The target is the bacterial molecular chaperone Tir.

Target sequence: MVDKFNLIKGFLNDMEISITKEDKAEELVIVEDEENGIKNLVIDCEAPIVVLEQVIMKVPQNKNTLYKRLLQLNRELVHGAFVVDEAETYIIFRDTLQLENLDRNELEGSIHALTLALSEYGSELLEYV

Starting nanobody: EVQLLESGGGEVQPGGSLRLSCAASGFTFSLYPLSWYRQAPGKQREWVSTIGIGDLASYAESVKGRFTISRDNAKNTLYLQMSSLRAEDTAVYYCAKLRHLSGPISESSVPYWGQGTLVTVKP

Modelled complex:
């Protein structure tokens, strides 16, 4: 079987996305493409899935309307979702992909969805800070 | 294997300060979110603070402005600087390692816990 983690790293290199940190034993990388809003994006190969996760912002003190707005925005995202962690610490973009038969198109599509979400909604989310 | 060893707890008067440490081993320290939790007698464990990838810190409202989380990646050590301590801060404080901030991911997303260090703020 082809090493799926190395395949993903090859796709990231072909997309010119910088791998800034790597845990080879756990098959996890942290990547960056600051021009497109990719900062500390975690890509984690946990068979049978790949998890993509990037912190977007801290949960603000006045969170009453933010959570509702995020649920509404999730209807419009191409892939993935805005989520909150269990401790209500951060707003996170999260997506999951099937590892079996993963190709560049699927990985690129998920990363592009994050870029598009930041481009379309980033200024609005910053107003909650 | 993941090991988390808390230290620095003790007794302090109200308004006092303590710095807790958590020595970590068995994983690539800088790649994972790290948290402090606490558990007062007879209460559920509650979240105190998290430091994420890129060192973005967040705090529970009850400690904001009084506690500071930080880490030293060269020493594999997580810190919690506590100041303006109150009787309500009396608890066993736990260090925790998370694989991810968001779930569900896998069974490996369950936090790893330390043994805890007791902080007692005298009434």
């Amino acid at each position: 079987m082809v090493d799926k983690f190395n395949l993903i790293k090859g796709f990231l290199n072909d997309m010119e996305i910088s791998i800034t940190k790597e845990d080879k034993a756990e098959e996890l990388v942290i990547v960056e493409d600051e021009e497109n809003g990719i900062k500390n994006l975690v890509i984690d190969c946990e068979a049978p899935i790949v998890v993509l996760e990037q912190v977007i912002m801290k949960v603000p003190q006045n969170k009453n309307t933010l959570y509702k707005r995020l649920l509404q925005l999730n209807r419009e995202l191409v892939h993935g979702a805005f989520v909150v962690d269990e401790a209500e610490t951060y707003i996170i973009f999260r997506d999951t992909l099937q590892l079996e038969n993963l190709d560049r198109n699927e990985l690129e599509g998920s990363i592009h969805a994050l870029t598009l979400a930041l481009s379309e909604y980033g200024s609005e989310l910053l107003e909650y800070v | 294997e993941v090991q988390l060893l808390e230290s620095g707890g003790g007794e302090v008067q109200p308004g006092g300060s303590l710095r807790l440490s958590c020595a970590a081993s068995g994983f690539t320290f800088s790649l994972y979110p790290l948290s402090w939790y606490r558990q007062a007698p007879g209460k559920q464990r509650e979240w105190v603070s998290t430091i994420g990838i890129g060192d973005l810190a967040s705090y529970a409202e009850s400690v904001k402005g009084r506690f500071t989380i930080s880490r030293d990646n060269a020493k594999n050590t997580l810190y919690l600087q506590m100041s303006s301590l109150r009787a309500e801060d009396t608890a066993v404080y736990y260090c925790a390692k998370l694989r991810h901030l968001s779930g569900p991911i896998s069974e490996s997303s369950v936090p790893y816990w330390g043994q805890g260090t007791l902080v007692t703020v005298k009434p």

None of these binders was made or tested, so every structure and binding effect here is a prediction.

The first variant was L31R/Y32P/I53M/S102K. Binder Leu31 had rested on target Lys21, Asp23 and Ile30, and binder Ile53 on Ile30 and Asn40. The binder's Tyr32 had hydrogen-bonded to target Asp23, and its Ser102 to Glu53 and Arg94. The prediction: a far worse binder. No reliable pose emerged to explain why, though proline may have distorted CDR1, or lysine crowded the serine's site.

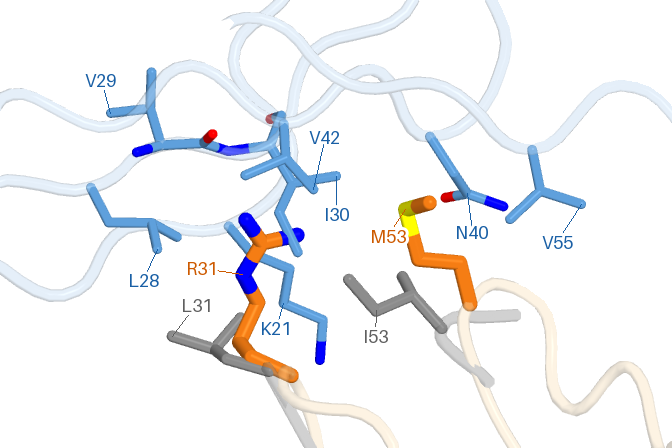
L31R and I53M laid onto the parent's pose near target Lys21, Ile30 and Asn40, with old side chains gray, new ones orange and target residues blue. Only one of the repeated predictions is pictured each time, with dashes for its possible hydrogen bonds; the text follows the consensus of the predictions, so the two can differ.

Next came S58D/I105L. Binder Ser58, in CDR2, had lain against target Thr89 and Tyr90, while Ile105 in CDR3 had no steady partner. The modelled hold on the target became looser. The new aspartate touched target Lys58 and Thr89 but left Tyr90. A carboxylate may have been costly to shield from water there, although neither swap was tried alone.

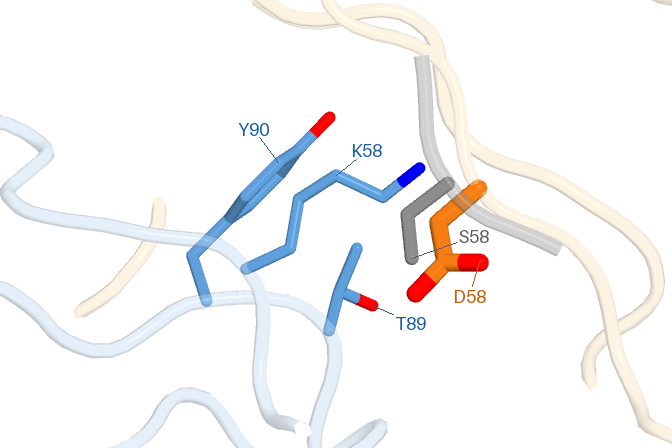
S58D beside target Lys58, Thr89 and Tyr90.

S102N/S108Y changed two CDR3 serines, the first bonded to target Glu53 and Arg94, the second just grazing Glu46. It yielded a binder expected to grip far less firmly than the parent. The variant could not be placed with confidence, so crowding by the larger side chains was only a guess.

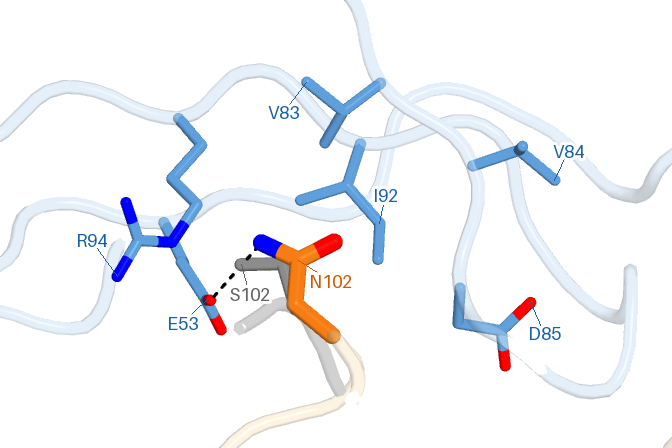
S102N among target Glu53, Ile92 and Arg94.

Y32H/I105K replaced the CDR1 tyrosine that met target Asp23 and Leu28, along with the unengaged CDR3 isoleucine. With these swaps applied, contact with the target was predicted to strengthen, and the variant became the parent. Binder His32 kept the hydrogen bond to target Asp23 and leaned on Glu26, while binder Lys105 brushed Glu86. The binder's Thr28 also gained a backbone bond to target Asp23, though its Ile53 eased off Asn40. The smaller ring may have let CDR1 settle closer, and lysine plausibly suited the acidic surface.

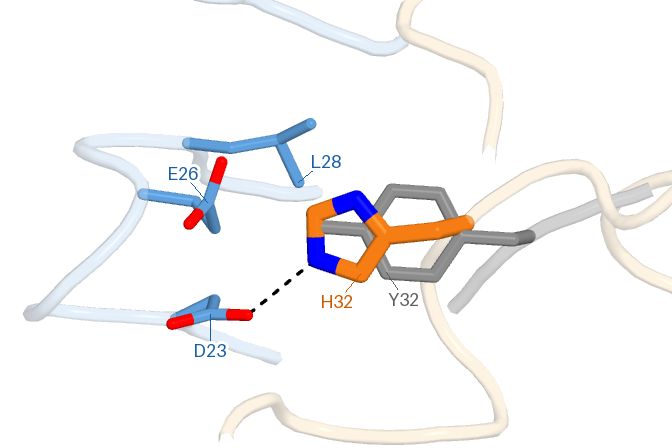
Y32H beside target Asp23, Glu26 and Leu28.

L31A/I53L/L98V/H100Y spanned all three CDRs. Binder Leu31 had covered target Lys21 through Asp23, and binder Ile53 had skimmed Ile30, Asn40 and Val42. In CDR3, Leu98 had no lasting contact, while His100 bonded to target Asp44 and touched Val51. The takeaway was that predicted binding improved, so all four swaps were kept. Binder Tyr100 hydrogen-bonded to target Asp44 and Glu46 and lay against Val51 and Glu53. The binder's Leu53 settled onto target Ile30 and Asn40, and its Ala31 retained only Lys21. Tyrosine's longer reach and leucine's different branching could both have helped.

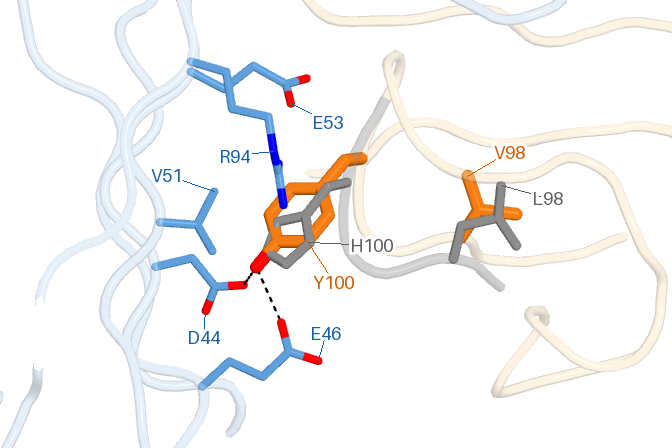
H100Y and L98V with target Asp44, Glu46, Val51 and Glu53.

A57T/P104T altered a CDR2 alanine whose backbone bonded to target Tyr90 and a CDR3 proline that grazed target Glu86. Carrying these, the binder was predicted to bind worse than the parent. Its Thr57 backbone bonded to target Lys58 instead, and its Thr104 just reached Arg94. Despite new contacts elsewhere, binder Tyr100 lost its bond to target Asp44, suggesting an unhelpful shift of the loops.

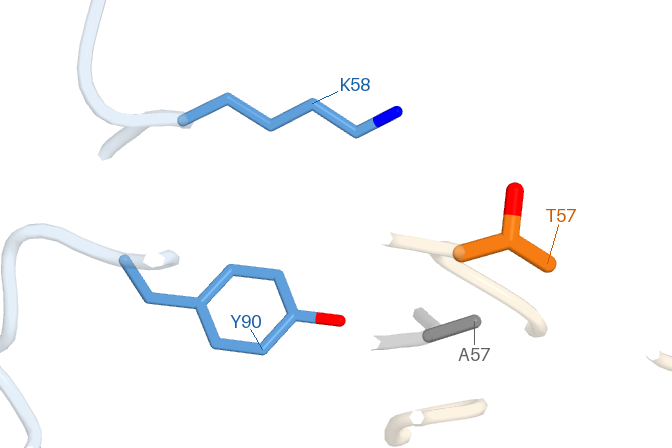
A57T near target Lys58 and Tyr90.

L34M/P104T paired the same proline swap, near target Glu86, with one at binder Leu34, which had no steady target contact. The computed result: a worse binder. Neither new residue engaged the target, and binder Tyr112 lost a hydrogen bond to target Glu26. Methionine may have disturbed the packing beneath CDR1.

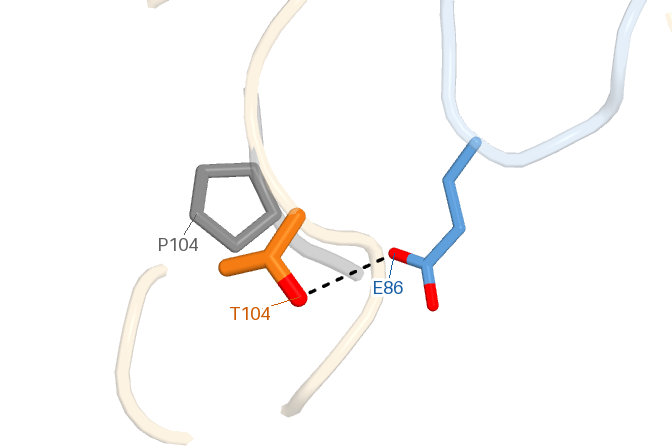
P104T beside target Glu86.

P104T/S109N/P111S removed both CDR3 prolines and a serine, of which only Pro104 had even brushed the target, at Glu86. The predicted hold became far tighter, making this the new parent. Binder Thr104 skimmed target Asp85, Glu86 and Ala87, and binder Lys105 gained contact with Ala87. The other two new residues made no steady contact, and a few interactions elsewhere disappeared. The contacts did not explain so large a gain, but CDR3 may have been freed to adopt a better shape.

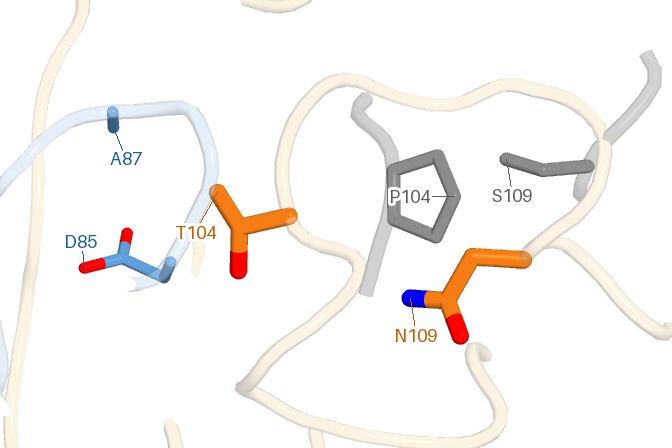
P104T and S109N near target Asp85 and Ala87, with the old binder laid onto the new pose.

In L101F/Y112N, binder Leu101 had nestled against target Tyr90 and Ile92, and binder Tyr112 had lightly met Glu26. The swaps yielded a binder expected to grip about as firmly as the parent, and they were not kept. Phenylalanine traded target Ile92 for Val55, retained Tyr90 and made a backbone bond to Glu53, which looked like an even exchange.

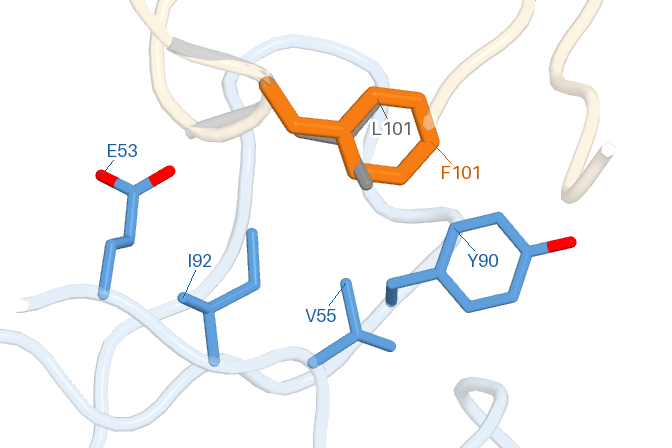
L101F among target Glu53, Val55, Tyr90 and Ile92.

S30H/K97R/Y100L/S102F changed four contacting residues. The binder's Ser30 had touched target Lys21, its Lys97 had formed a salt bridge with Glu26, and its Tyr100 and Ser102 had bonded to Asp44 and Glu53, respectively. With these applied, contact was predicted to weaken greatly, and no dependable pose remained. Losing two hydroxyls that faced acidic residues was a plausible cause.

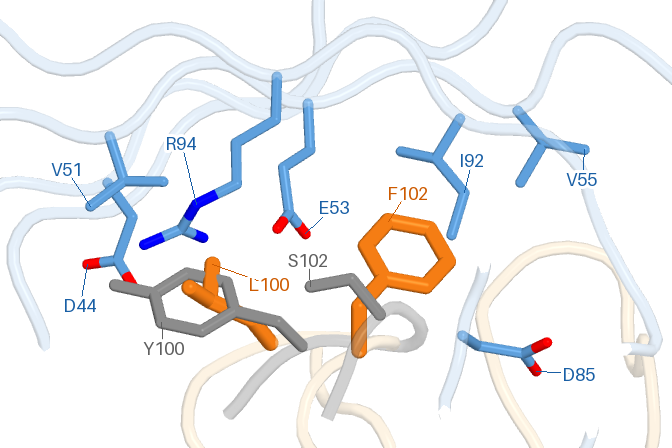
S102F and Y100L with target Asp44, Val51, Glu53 and Arg94.

L34M/A57T/T104P revisited the binder's noncontacting Leu34, its Ala57 on target Tyr90, and its Thr104 near target Asp85 through Ala87. Here the takeaway was that modelled binding deteriorated. Binder Thr57 kept the backbone bond to Tyr90, and the restored proline grazed target Glu86. CDR3 gained backbone bonds to target Glu53, but its Leu101 left Tyr90 and its Lys105 left Ala87. L34M and A57T had each accompanied P104T in an earlier setback, so they may have caused those losses.

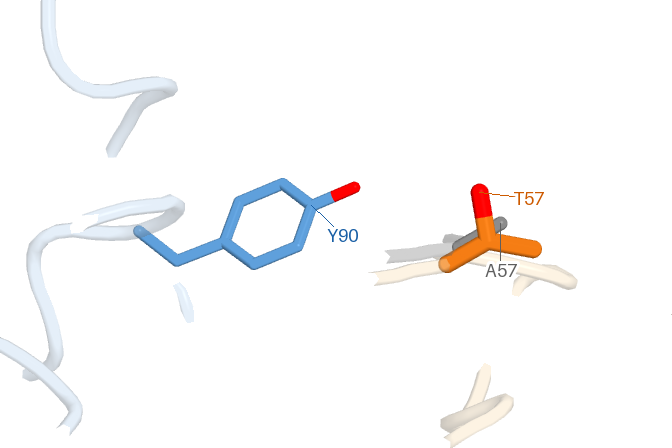
A57T next to target Tyr90.

S102K/K105Y replaced the serine bonded to target Glu53 and the lysine lying on target Glu86 and Ala87. Carrying both, the binder was expected to bind worse than the parent. Its Tyr105 hydrogen-bonded to target Asp85 and Glu86, but its Lys102 merely brushed Arg94, and its Tyr100 lost the Asp44 bond and its contacts with Val51 and Glu53. Gains at the rim apparently could not pay for disruption at the center.

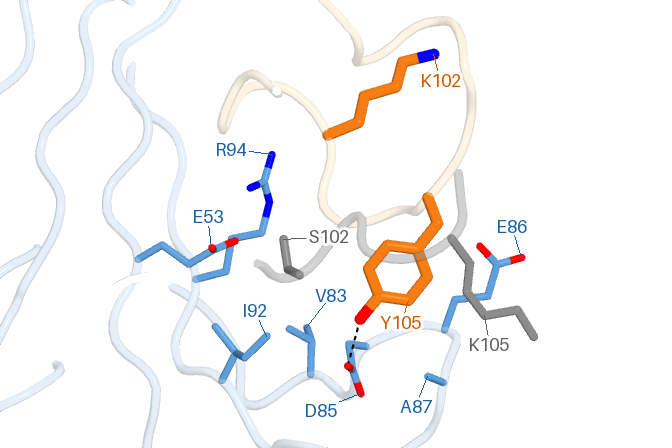
K105Y and S102K with target Glu53, Asp85, Glu86 and Arg94.

In T28E/S30R/S58R, binder Thr28 had bonded to target Glu22 and Asp23, while the two serines had touched target Lys21 and Thr89. The prediction: a much worse binder, with no trustworthy pose. Charge repulsion may have contributed, since glutamate would have faced two acids and both arginines would have sat near target lysines.

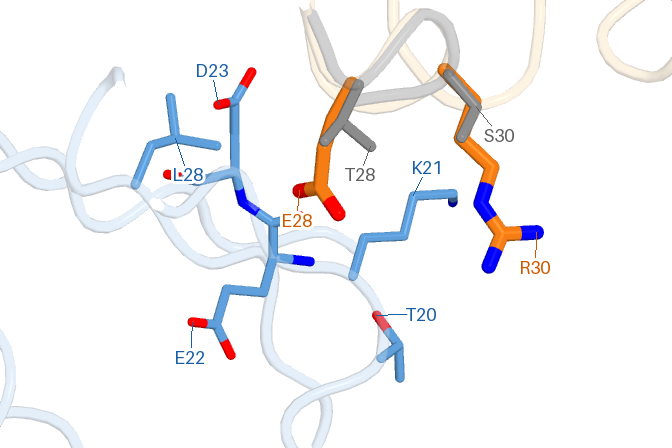
T28E and S30R laid onto the parent's pose beside target Lys21, Glu22 and Asp23.

S102Q/Y112N changed the serine at target Glu53 and the tyrosine grazing target Glu26. The computed hold became far looser. Binder Gln102 made backbone bonds to target Glu53 and Glu86 and lay on Asp85 and Arg94, but the side-chain bond to Glu53 was gone. Binder Asn112 had no steady partner. Since Y112N had been tolerated alongside L101F, glutamine was the likelier culprit.

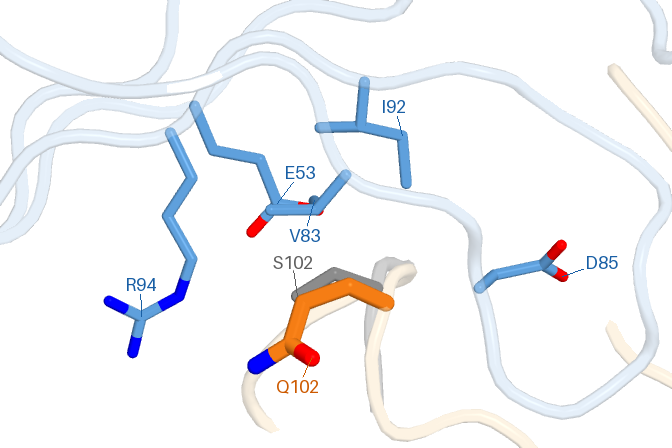
S102Q among target Glu53, Asp85 and Arg94.

S30N/H32F/S58R/S102A replaced the serines at target Lys21, Thr89 and Glu53, plus the histidine bonded to target Asp23. It yielded a binder predicted to grip far less firmly, and its pose was uncertain. Neither phenylalanine nor alanine could supply the old side-chain hydrogen bonds, hinting that small size alone was not enough at binder position 102, though any of the swaps could have contributed.

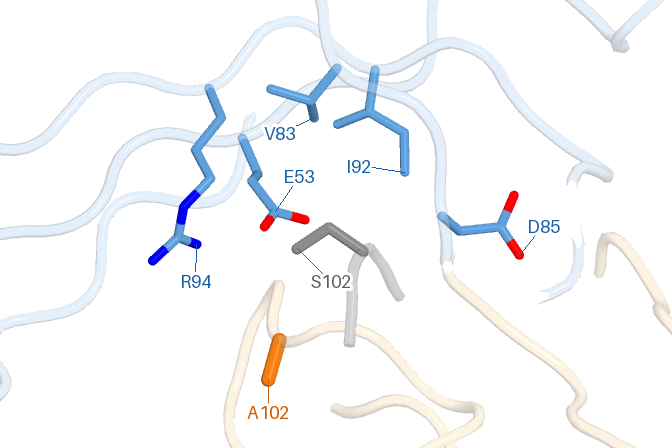
S102A laid onto the parent's pose near target Glu53, Ile92 and Arg94.

The best design overall carried L31A/Y32H/I53L/L98V/H100Y/P104T/I105K/S109N/P111S. It was predicted to bind far better than the start, with a confidently modelled interface.

Final sequence: EVQLLESGGGEVQPGGSLRLSCAASGFTFSAHPLSWYRQAPGKQREWVSTIGLGDLASYAESVKGRFTISRDNAKNTLYLQMSSLRAEDTAVYYCAKVRYLSGTKSESNVSYWGQGTLVTVKP

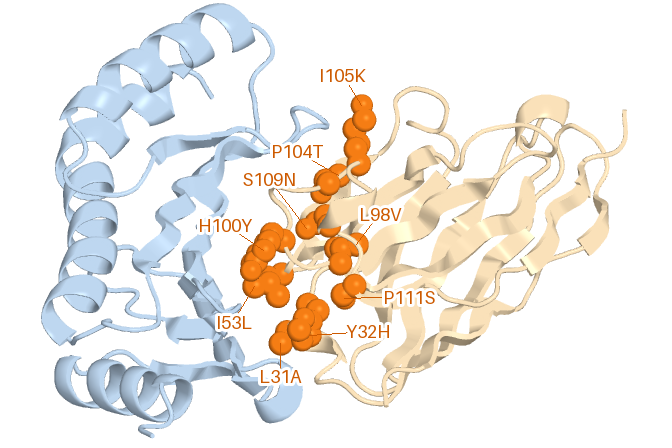
The final complex, with the target pale blue, the binder pale orange and side chains that differ from the start as orange spheres.

The predictions favored a binder that met this acidic target with hydrogen-bond donors and well-placed positive charges. In CDR3, that meant Tyr100 at target Asp44, the small hydroxyl of Ser102 at target Glu53, salt bridges from Lys97 and Arg99 to target Glu26 and Glu46, and Lys105 against target Glu86. In CDR1, Thr28 and His32 supplied polar contacts to target Glu22 and Asp23.

Hydrophobic side chains suited binder position 53, on target Ile30, and positions 56 and 101, around target Tyr90, with 101 apparently accepting leucine or phenylalanine. The predictions also favored a proline-free CDR3 carrying Thr104, Asn109 and Ser111 together, even though those residues hardly met the target.

The clearest thing to avoid was replacing binder Ser102, since every variant that did so fared worse, although always alongside other swaps. With the same caveat, the predictions disfavored a charge at binder position 58, glutamate at 28, methionine at 34, threonine at 57, replacing Ser30, and losing the hydrogen-bonding side chain at 32 or 100.